The target, a glutaredoxin-like protein from Bilateria: MSAMIPKSRLFTKYPRTYLQNYIGLYSNQLSKLPTLTLYTKDPCPLCDEAKEKLKPFEHRYIFEQVDITAEGNETFHKLYRYDIPVFHFNGEFLMKHRADTDFMEKVLKDYEKKISNKS

The starting design, a 92-residue minibinder: ESAYERLARLLRERGDEELAEAVERLGRKAEEEPEDYEEFADYYGNKIMYYVSRSENLSEPIKELIREAFDEYGDDPEALAEAFEEVADALQ

The binder meets the site mainly through its third helix. Its Tyr43 rests on target Pro45 and Leu46, its Asn46, Met49 and Phe70 gather around target Tyr82, and its Tyr50 lies against target His97 and Arg98. Binder Asp42 forms salt bridges with target Lys41 and Arg81, and binder Asp75 also pairs with that arginine.

All structures and binding outcomes here come from computation, not experiment. Each step modifies the reference, meaning the best design so far.

## Step 1: Positions 30, 43 and 46

What happens with valine in place of Ala30, glutamate in place of Tyr43 and proline in place of Asn46?

Prediction: Binding is expected to be much weaker, and no reliable pose emerges. Gone are the ring that covered target Pro45 and Leu46 and the amide that hydrogen-bonded to the backbone of target Ile84. Ala30 had no steady contact, but no single substitution can be blamed.

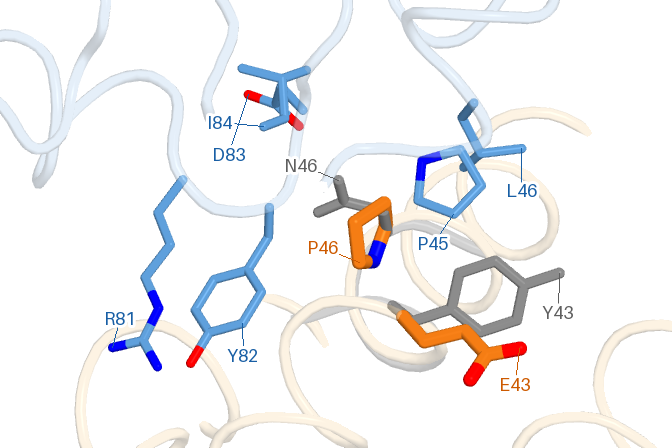
Proline and glutamate in place of Asn46 and Tyr43, overlaid on the earlier pose near target Pro45, Leu46 and Ile84, with old side chains gray, new ones orange and target residues blue. Each close-up shows one of several predicted models, with close polar atoms joined by dashes; the text goes by what most predictions agree on, which may be fewer bonds.

## Step 2: Positions 39, 50 and 70

How about aspartate in place of Glu39, phenylalanine in place of Tyr50 and tyrosine in place of Phe70?

Prediction: Modelled binding is weaker. Both rings keep their partners and position 39 stays peripheral, while binder Asn46 loses its packing against target Tyr82. Removing one hydroxyl and adding another may disturb the fit.

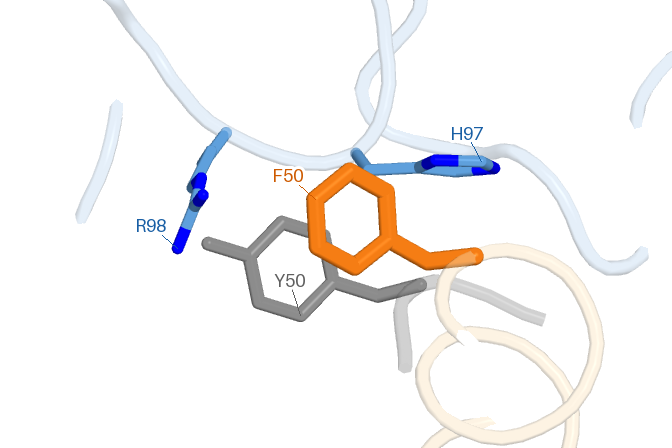
Phenylalanine in place of Tyr50, beside target His97 and Arg98.

## Step 3: Positions 39 and 46

What follows from isoleucine in place of Glu39 and tyrosine in place of Asn46?

Prediction: This is expected to be a far weaker binder, with no dependable placement. Glu39 only grazed target Pro43, whereas Asn46 sat against target Leu46 and Tyr82, where a large ring may not fit.

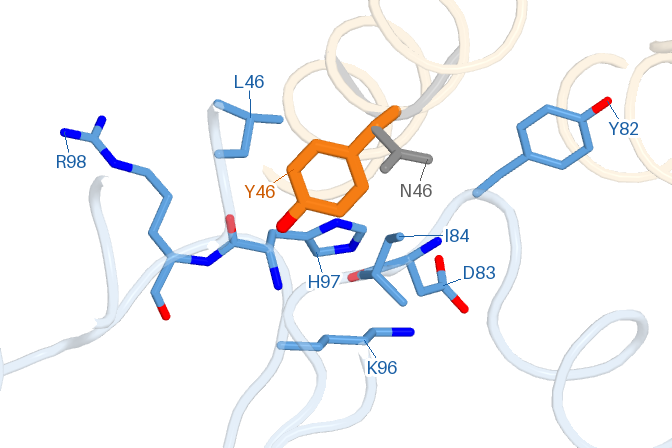
Tyrosine in place of Asn46, overlaid on the earlier pose near target Leu46, Tyr82 and Ile84.

## Step 4: Positions 42 and 75

What if the binder has arginine in place of Asp42 and alanine in place of Asp75?

Prediction: Computed binding is much weaker, and the pose is uncertain. Both acids that paired with target Arg81 disappear, and the new arginine probably faces repulsion from target Lys41 and Arg81.

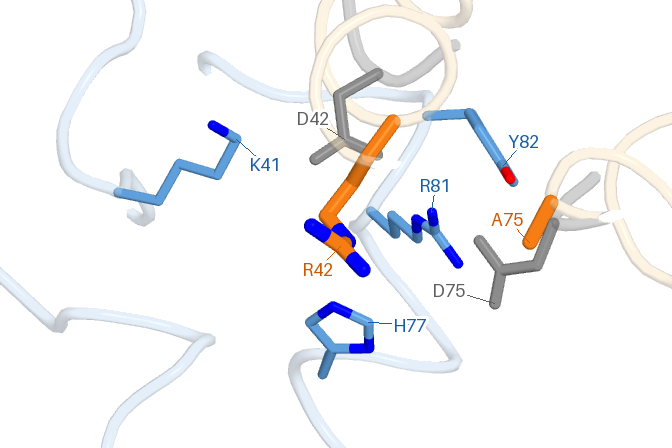
Arginine and alanine in place of Asp42 and Asp75, overlaid on the earlier pose near target Lys41 and Arg81.

## Step 5: Position 54

What does glutamate in place of Arg54 do?

Prediction: Binding is predicted to be much stronger, and this design becomes the reference. Arg54 had no steady partner, and Glu54 only brushes target Arg98. Nearby, however, binder Tyr50 gains packing with target Leu46 and a backbone hydrogen bond to target Arg98, while binder Ser53 meets target His97. Binder Asp42 lets go of target Lys41. Reversing the charge plausibly relieves repulsion from target Arg98 and lets the helix settle.

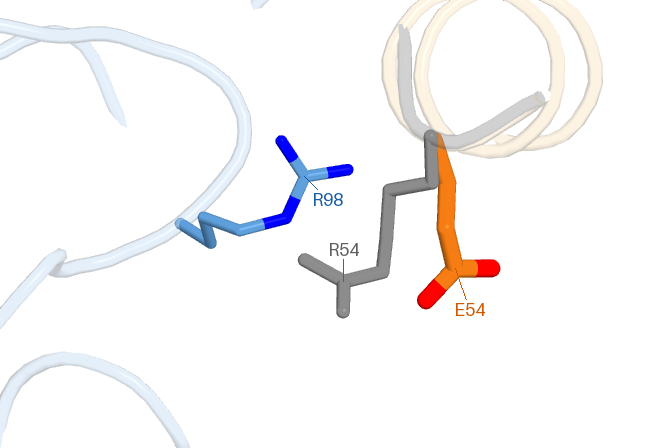
Glutamate in place of Arg54 near target Arg98, with the old binder overlaid on the new pose.

## Step 6: Positions 53 and 70

How does the design fare with glutamate in place of Ser53 and leucine in place of Phe70?

Prediction: A weaker binder is expected. Ser53 hydrogen-bonded to target Arg98; now Glu53 and Glu54 both form salt bridges with it, and Glu53 hydrogen-bonds to target His97. These gains do not explain the result. Leu70 still meets target Tyr82, though perhaps less snugly than a ring.

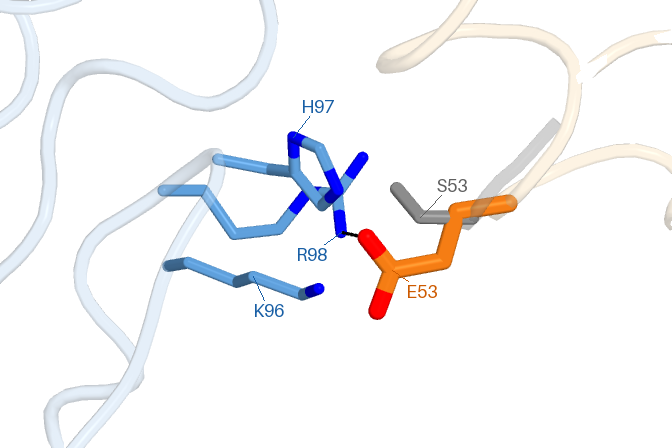
Glutamate in place of Ser53, beside target His97 and Arg98.

## Step 7: Positions 42, 49 and 70

What about alanine in place of Asp42, tyrosine in place of Met49 and leucine in place of Phe70?

Prediction: Modelled binding is far weaker, without a trustworthy pose. Alanine cannot keep the salt bridge to target Arg81, and two side chains around target Tyr82 change shape at once. Either disruption could contribute.

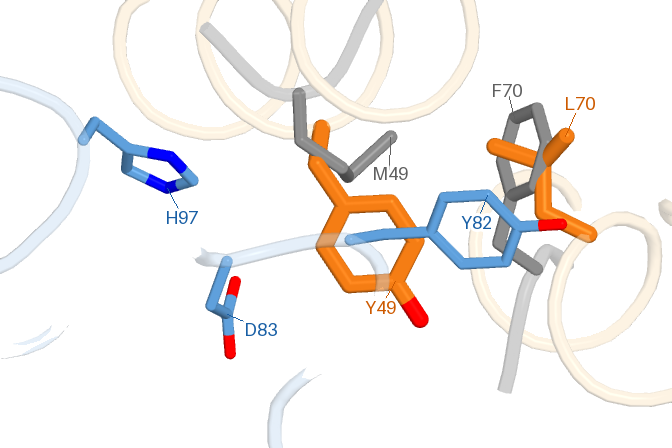
Tyrosine and leucine in place of Met49 and Phe70, near target Tyr82.

## Step 8: Positions 41 and 53

What comes of isoleucine in place of Ala41 and aspartate in place of Ser53?

Prediction: This is expected to be a stronger binder, and both substitutions join the reference. Asp53 stays against target His97 and replaces serine's hydrogen bond to target Arg98 with a salt bridge. Ile41 skims target Arg81 and Tyr82, and binder Asp42 gains packing against that arginine. The new charge pair may help, but neither substitution is tested alone.

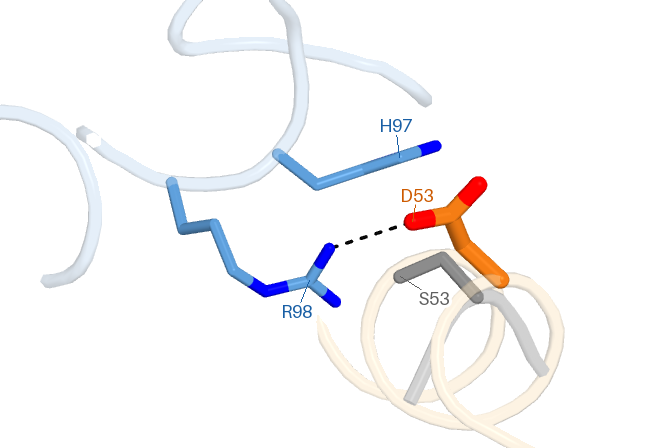
Aspartate in place of Ser53, beside target His97 and Arg98.

## Step 9: Positions 46, 50 and 53

What happens with valine in place of Asn46, tryptophan in place of Tyr50 and asparagine in place of Asp53?

Prediction: Computed binding is much weaker. Val46 trades hydrogen bonds to the backbone of target Tyr82 and Ile84 for nonpolar contact. Trp50 lacks tyrosine's contact with target Leu46 and its backbone hydrogen bond to target Arg98. Asn53 hydrogen-bonds to target His97 but gives up the salt bridge to target Arg98; a new one from binder Glu54 apparently cannot compensate.

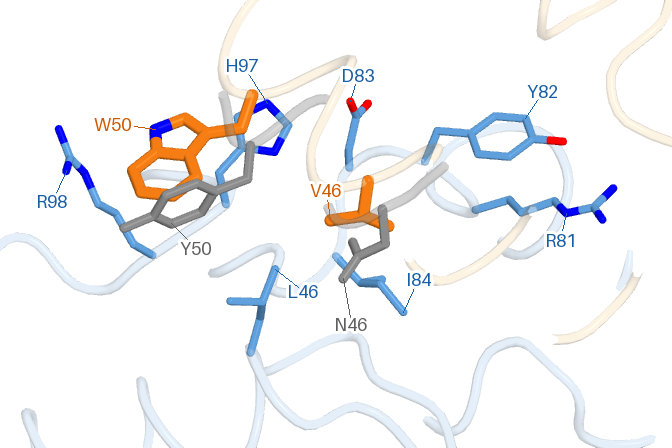
Valine and tryptophan in place of Asn46 and Tyr50, near target Leu46, Tyr82, Ile84 and Arg98.

## Step 10: Positions 42 and 49

How about glutamate in place of Asp42 and isoleucine in place of Met49?

Prediction: Far weaker binding is expected, and the binder cannot be placed reliably. Charge is preserved, so shape may matter: glutamate could overreach target Arg81, or branched isoleucine could fit target Tyr82 less well than flexible methionine.

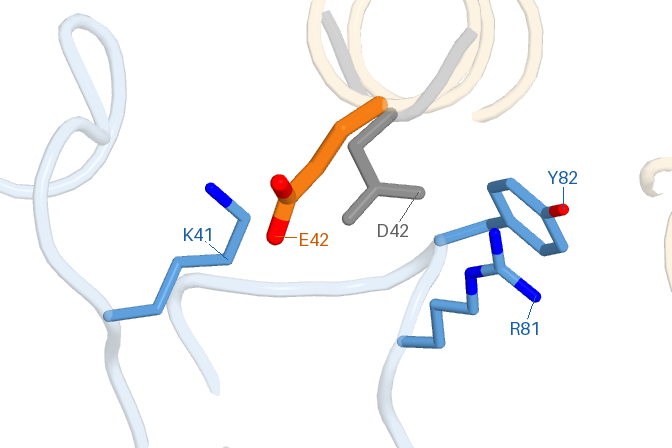
Glutamate in place of Asp42, overlaid on the earlier pose near target Lys41 and Arg81.

## Step 11: Positions 54 and 70

What follows from methionine in place of Glu54 and glutamate in place of Phe70?

Prediction: Modelled binding is much weaker, and the binder sits differently. Position 54 now grazes target Glu92 instead of Arg98, and position 70 leaves target Tyr82. Losing an acid near arginine and putting a charge into a nonpolar contact are both plausible causes.

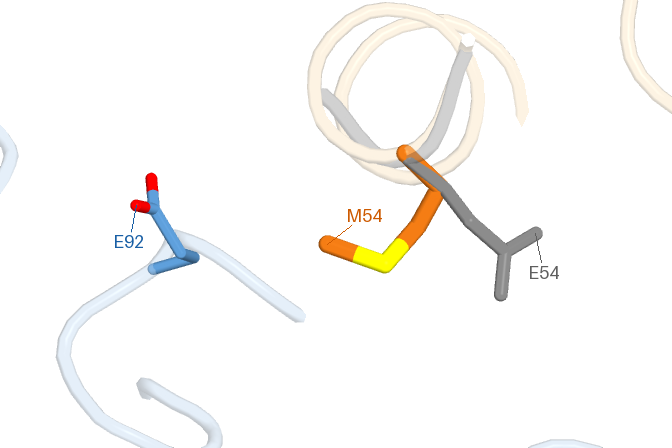
Methionine in place of Glu54 near target Glu92, with the old binder overlaid on the new pose.

## Step 12: Positions 42, 46 and 50

What if there is tyrosine in place of both Asp42 and Asn46, and phenylalanine in place of Tyr50?

Prediction: The variant is expected to be a far weaker binder, with no convincing pose. Bulky rings replace the small polar groups that held target Arg81 and the backbone of target Tyr82 and Ile84, possibly crowding the interface.

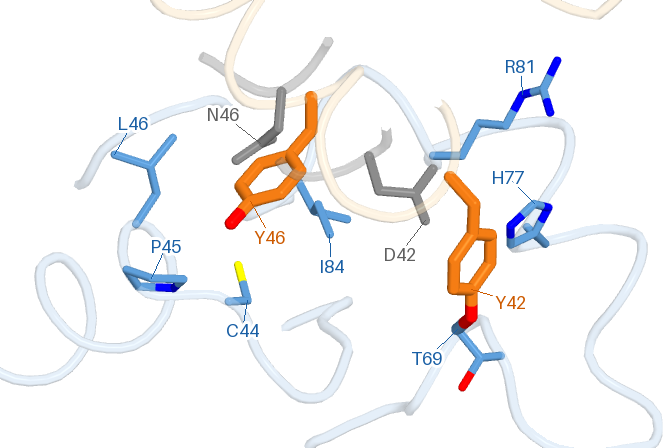
Tyrosines in place of Asp42 and Asn46, with target Leu46, His77, Arg81 and Ile84.

## Step 13: Positions 36, 46 and 47

What comes of asparagine in place of Asp36, proline in place of Asn46 and isoleucine in place of Lys47?

Prediction: Computed binding is stronger, making this the reference. Pro46 nestles against target Tyr82 and Ile84 instead of hydrogen-bonding to their backbone. Ile47 lightly meets target Leu46, where lysine had no steady contact, and position 36 stays unengaged. Binder Asp42 gains a hydrogen bond to target His77 but loses packing with target Arg81, while binder Tyr43 reaches target Pro43.

A more nonpolar surface may suit this patch, though the credit cannot be divided. Proline also appeared in step 1, so a combination's outcome is no verdict on each member.

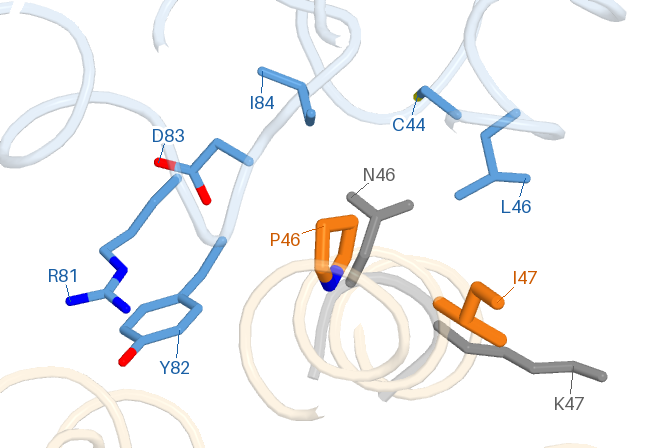
Proline and isoleucine in place of Asn46 and Lys47, near target Leu46, Tyr82 and Ile84.

## Step 14: Positions 46, 53 and 70

How does the design fare with serine in place of Pro46, glutamate in place of Asp53 and leucine in place of Phe70?

Prediction: Binding is predicted to be weaker. Ser46 and Leu70 both still meet target Tyr82, but serine loses target Ile84, and Glu53 lacks the salt bridge to target Arg98. Either loss could matter.

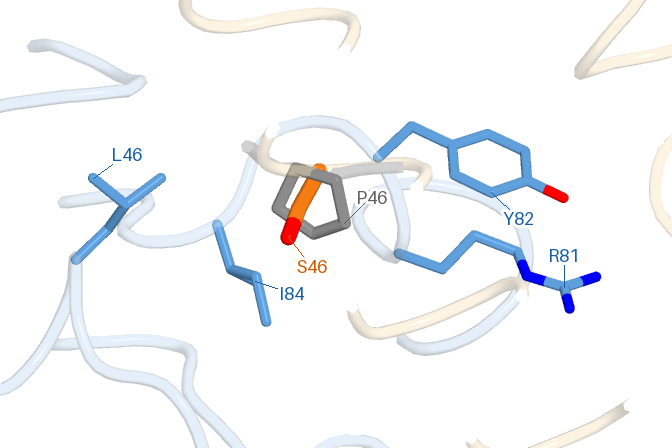
Serine in place of Pro46, near target Tyr82 and Ile84.

## Step 15: Positions 42 and 49

What about histidine in place of Asp42 and glutamate in place of Met49?

Prediction: A much weaker binder is expected, its pose unresolved. The acid that engaged target His77 and Arg81 is gone, and a charge probably makes a poor replacement for methionine against target Tyr82.

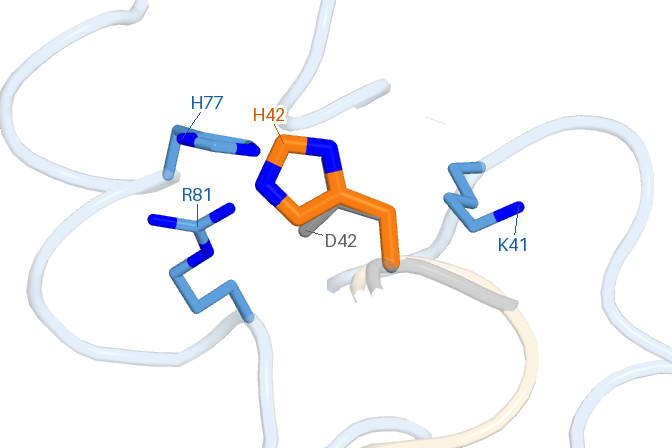
Histidine in place of Asp42, overlaid on the earlier pose near target Lys41, His77 and Arg81.

## Step 16: Position 71

What does phenylalanine in place of Asp71 do?

Prediction: Modelled binding is about the same, and the reference stands. Either side chain only skims target Tyr82, so the ring appears to add little.

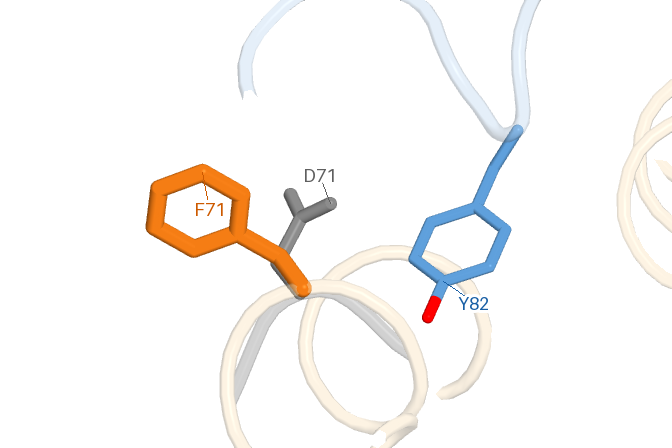
Phenylalanine in place of Asp71, near target Tyr82.

## What the predictions favor

The best design overall comes from step 13: ESAYERLARLLRERGDEELAEAVERLGRKAEEEPENYEEFIDYYGPIIMYYVDESENLSEPIKELIREAFDEYGDDPEALAEAFEEVADALQ

It carries Asn36, Ile41, Pro46, Ile47, Asp53 and Glu54. Its interface is confidently modelled, and its predicted binding is much stronger than the starting design's.

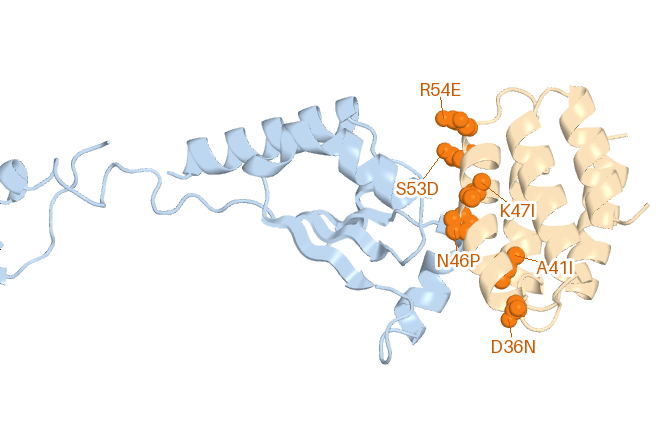
The final complex, with the target pale blue, the binder pale orange and side chains that differ from the start as orange spheres.

The predictions favor acids facing the target's arginines: binder Asp42 and Asp75 at target Arg81, and binder Asp53 and Glu54 at target Arg98. Only Glu54 shows its benefit in isolation. Between these charge pairs, they favor nonpolar contact, with binder Ile41, Pro46, Met49 and Phe70 around target Tyr82. Aromatic rings complete the surface: binder Tyr43 on target Pro43 and Pro45, and binder Tyr50 on target Leu46, His97 and Arg98.

On the binder, the predictions disfavor arginine at 54. With less certainty, since these substitutions come in combinations, they also argue against tyrosine at 46, acids at 43, 49 or 70, and replacing Asp42, Met49, Tyr50 or Phe70, even with similar side chains.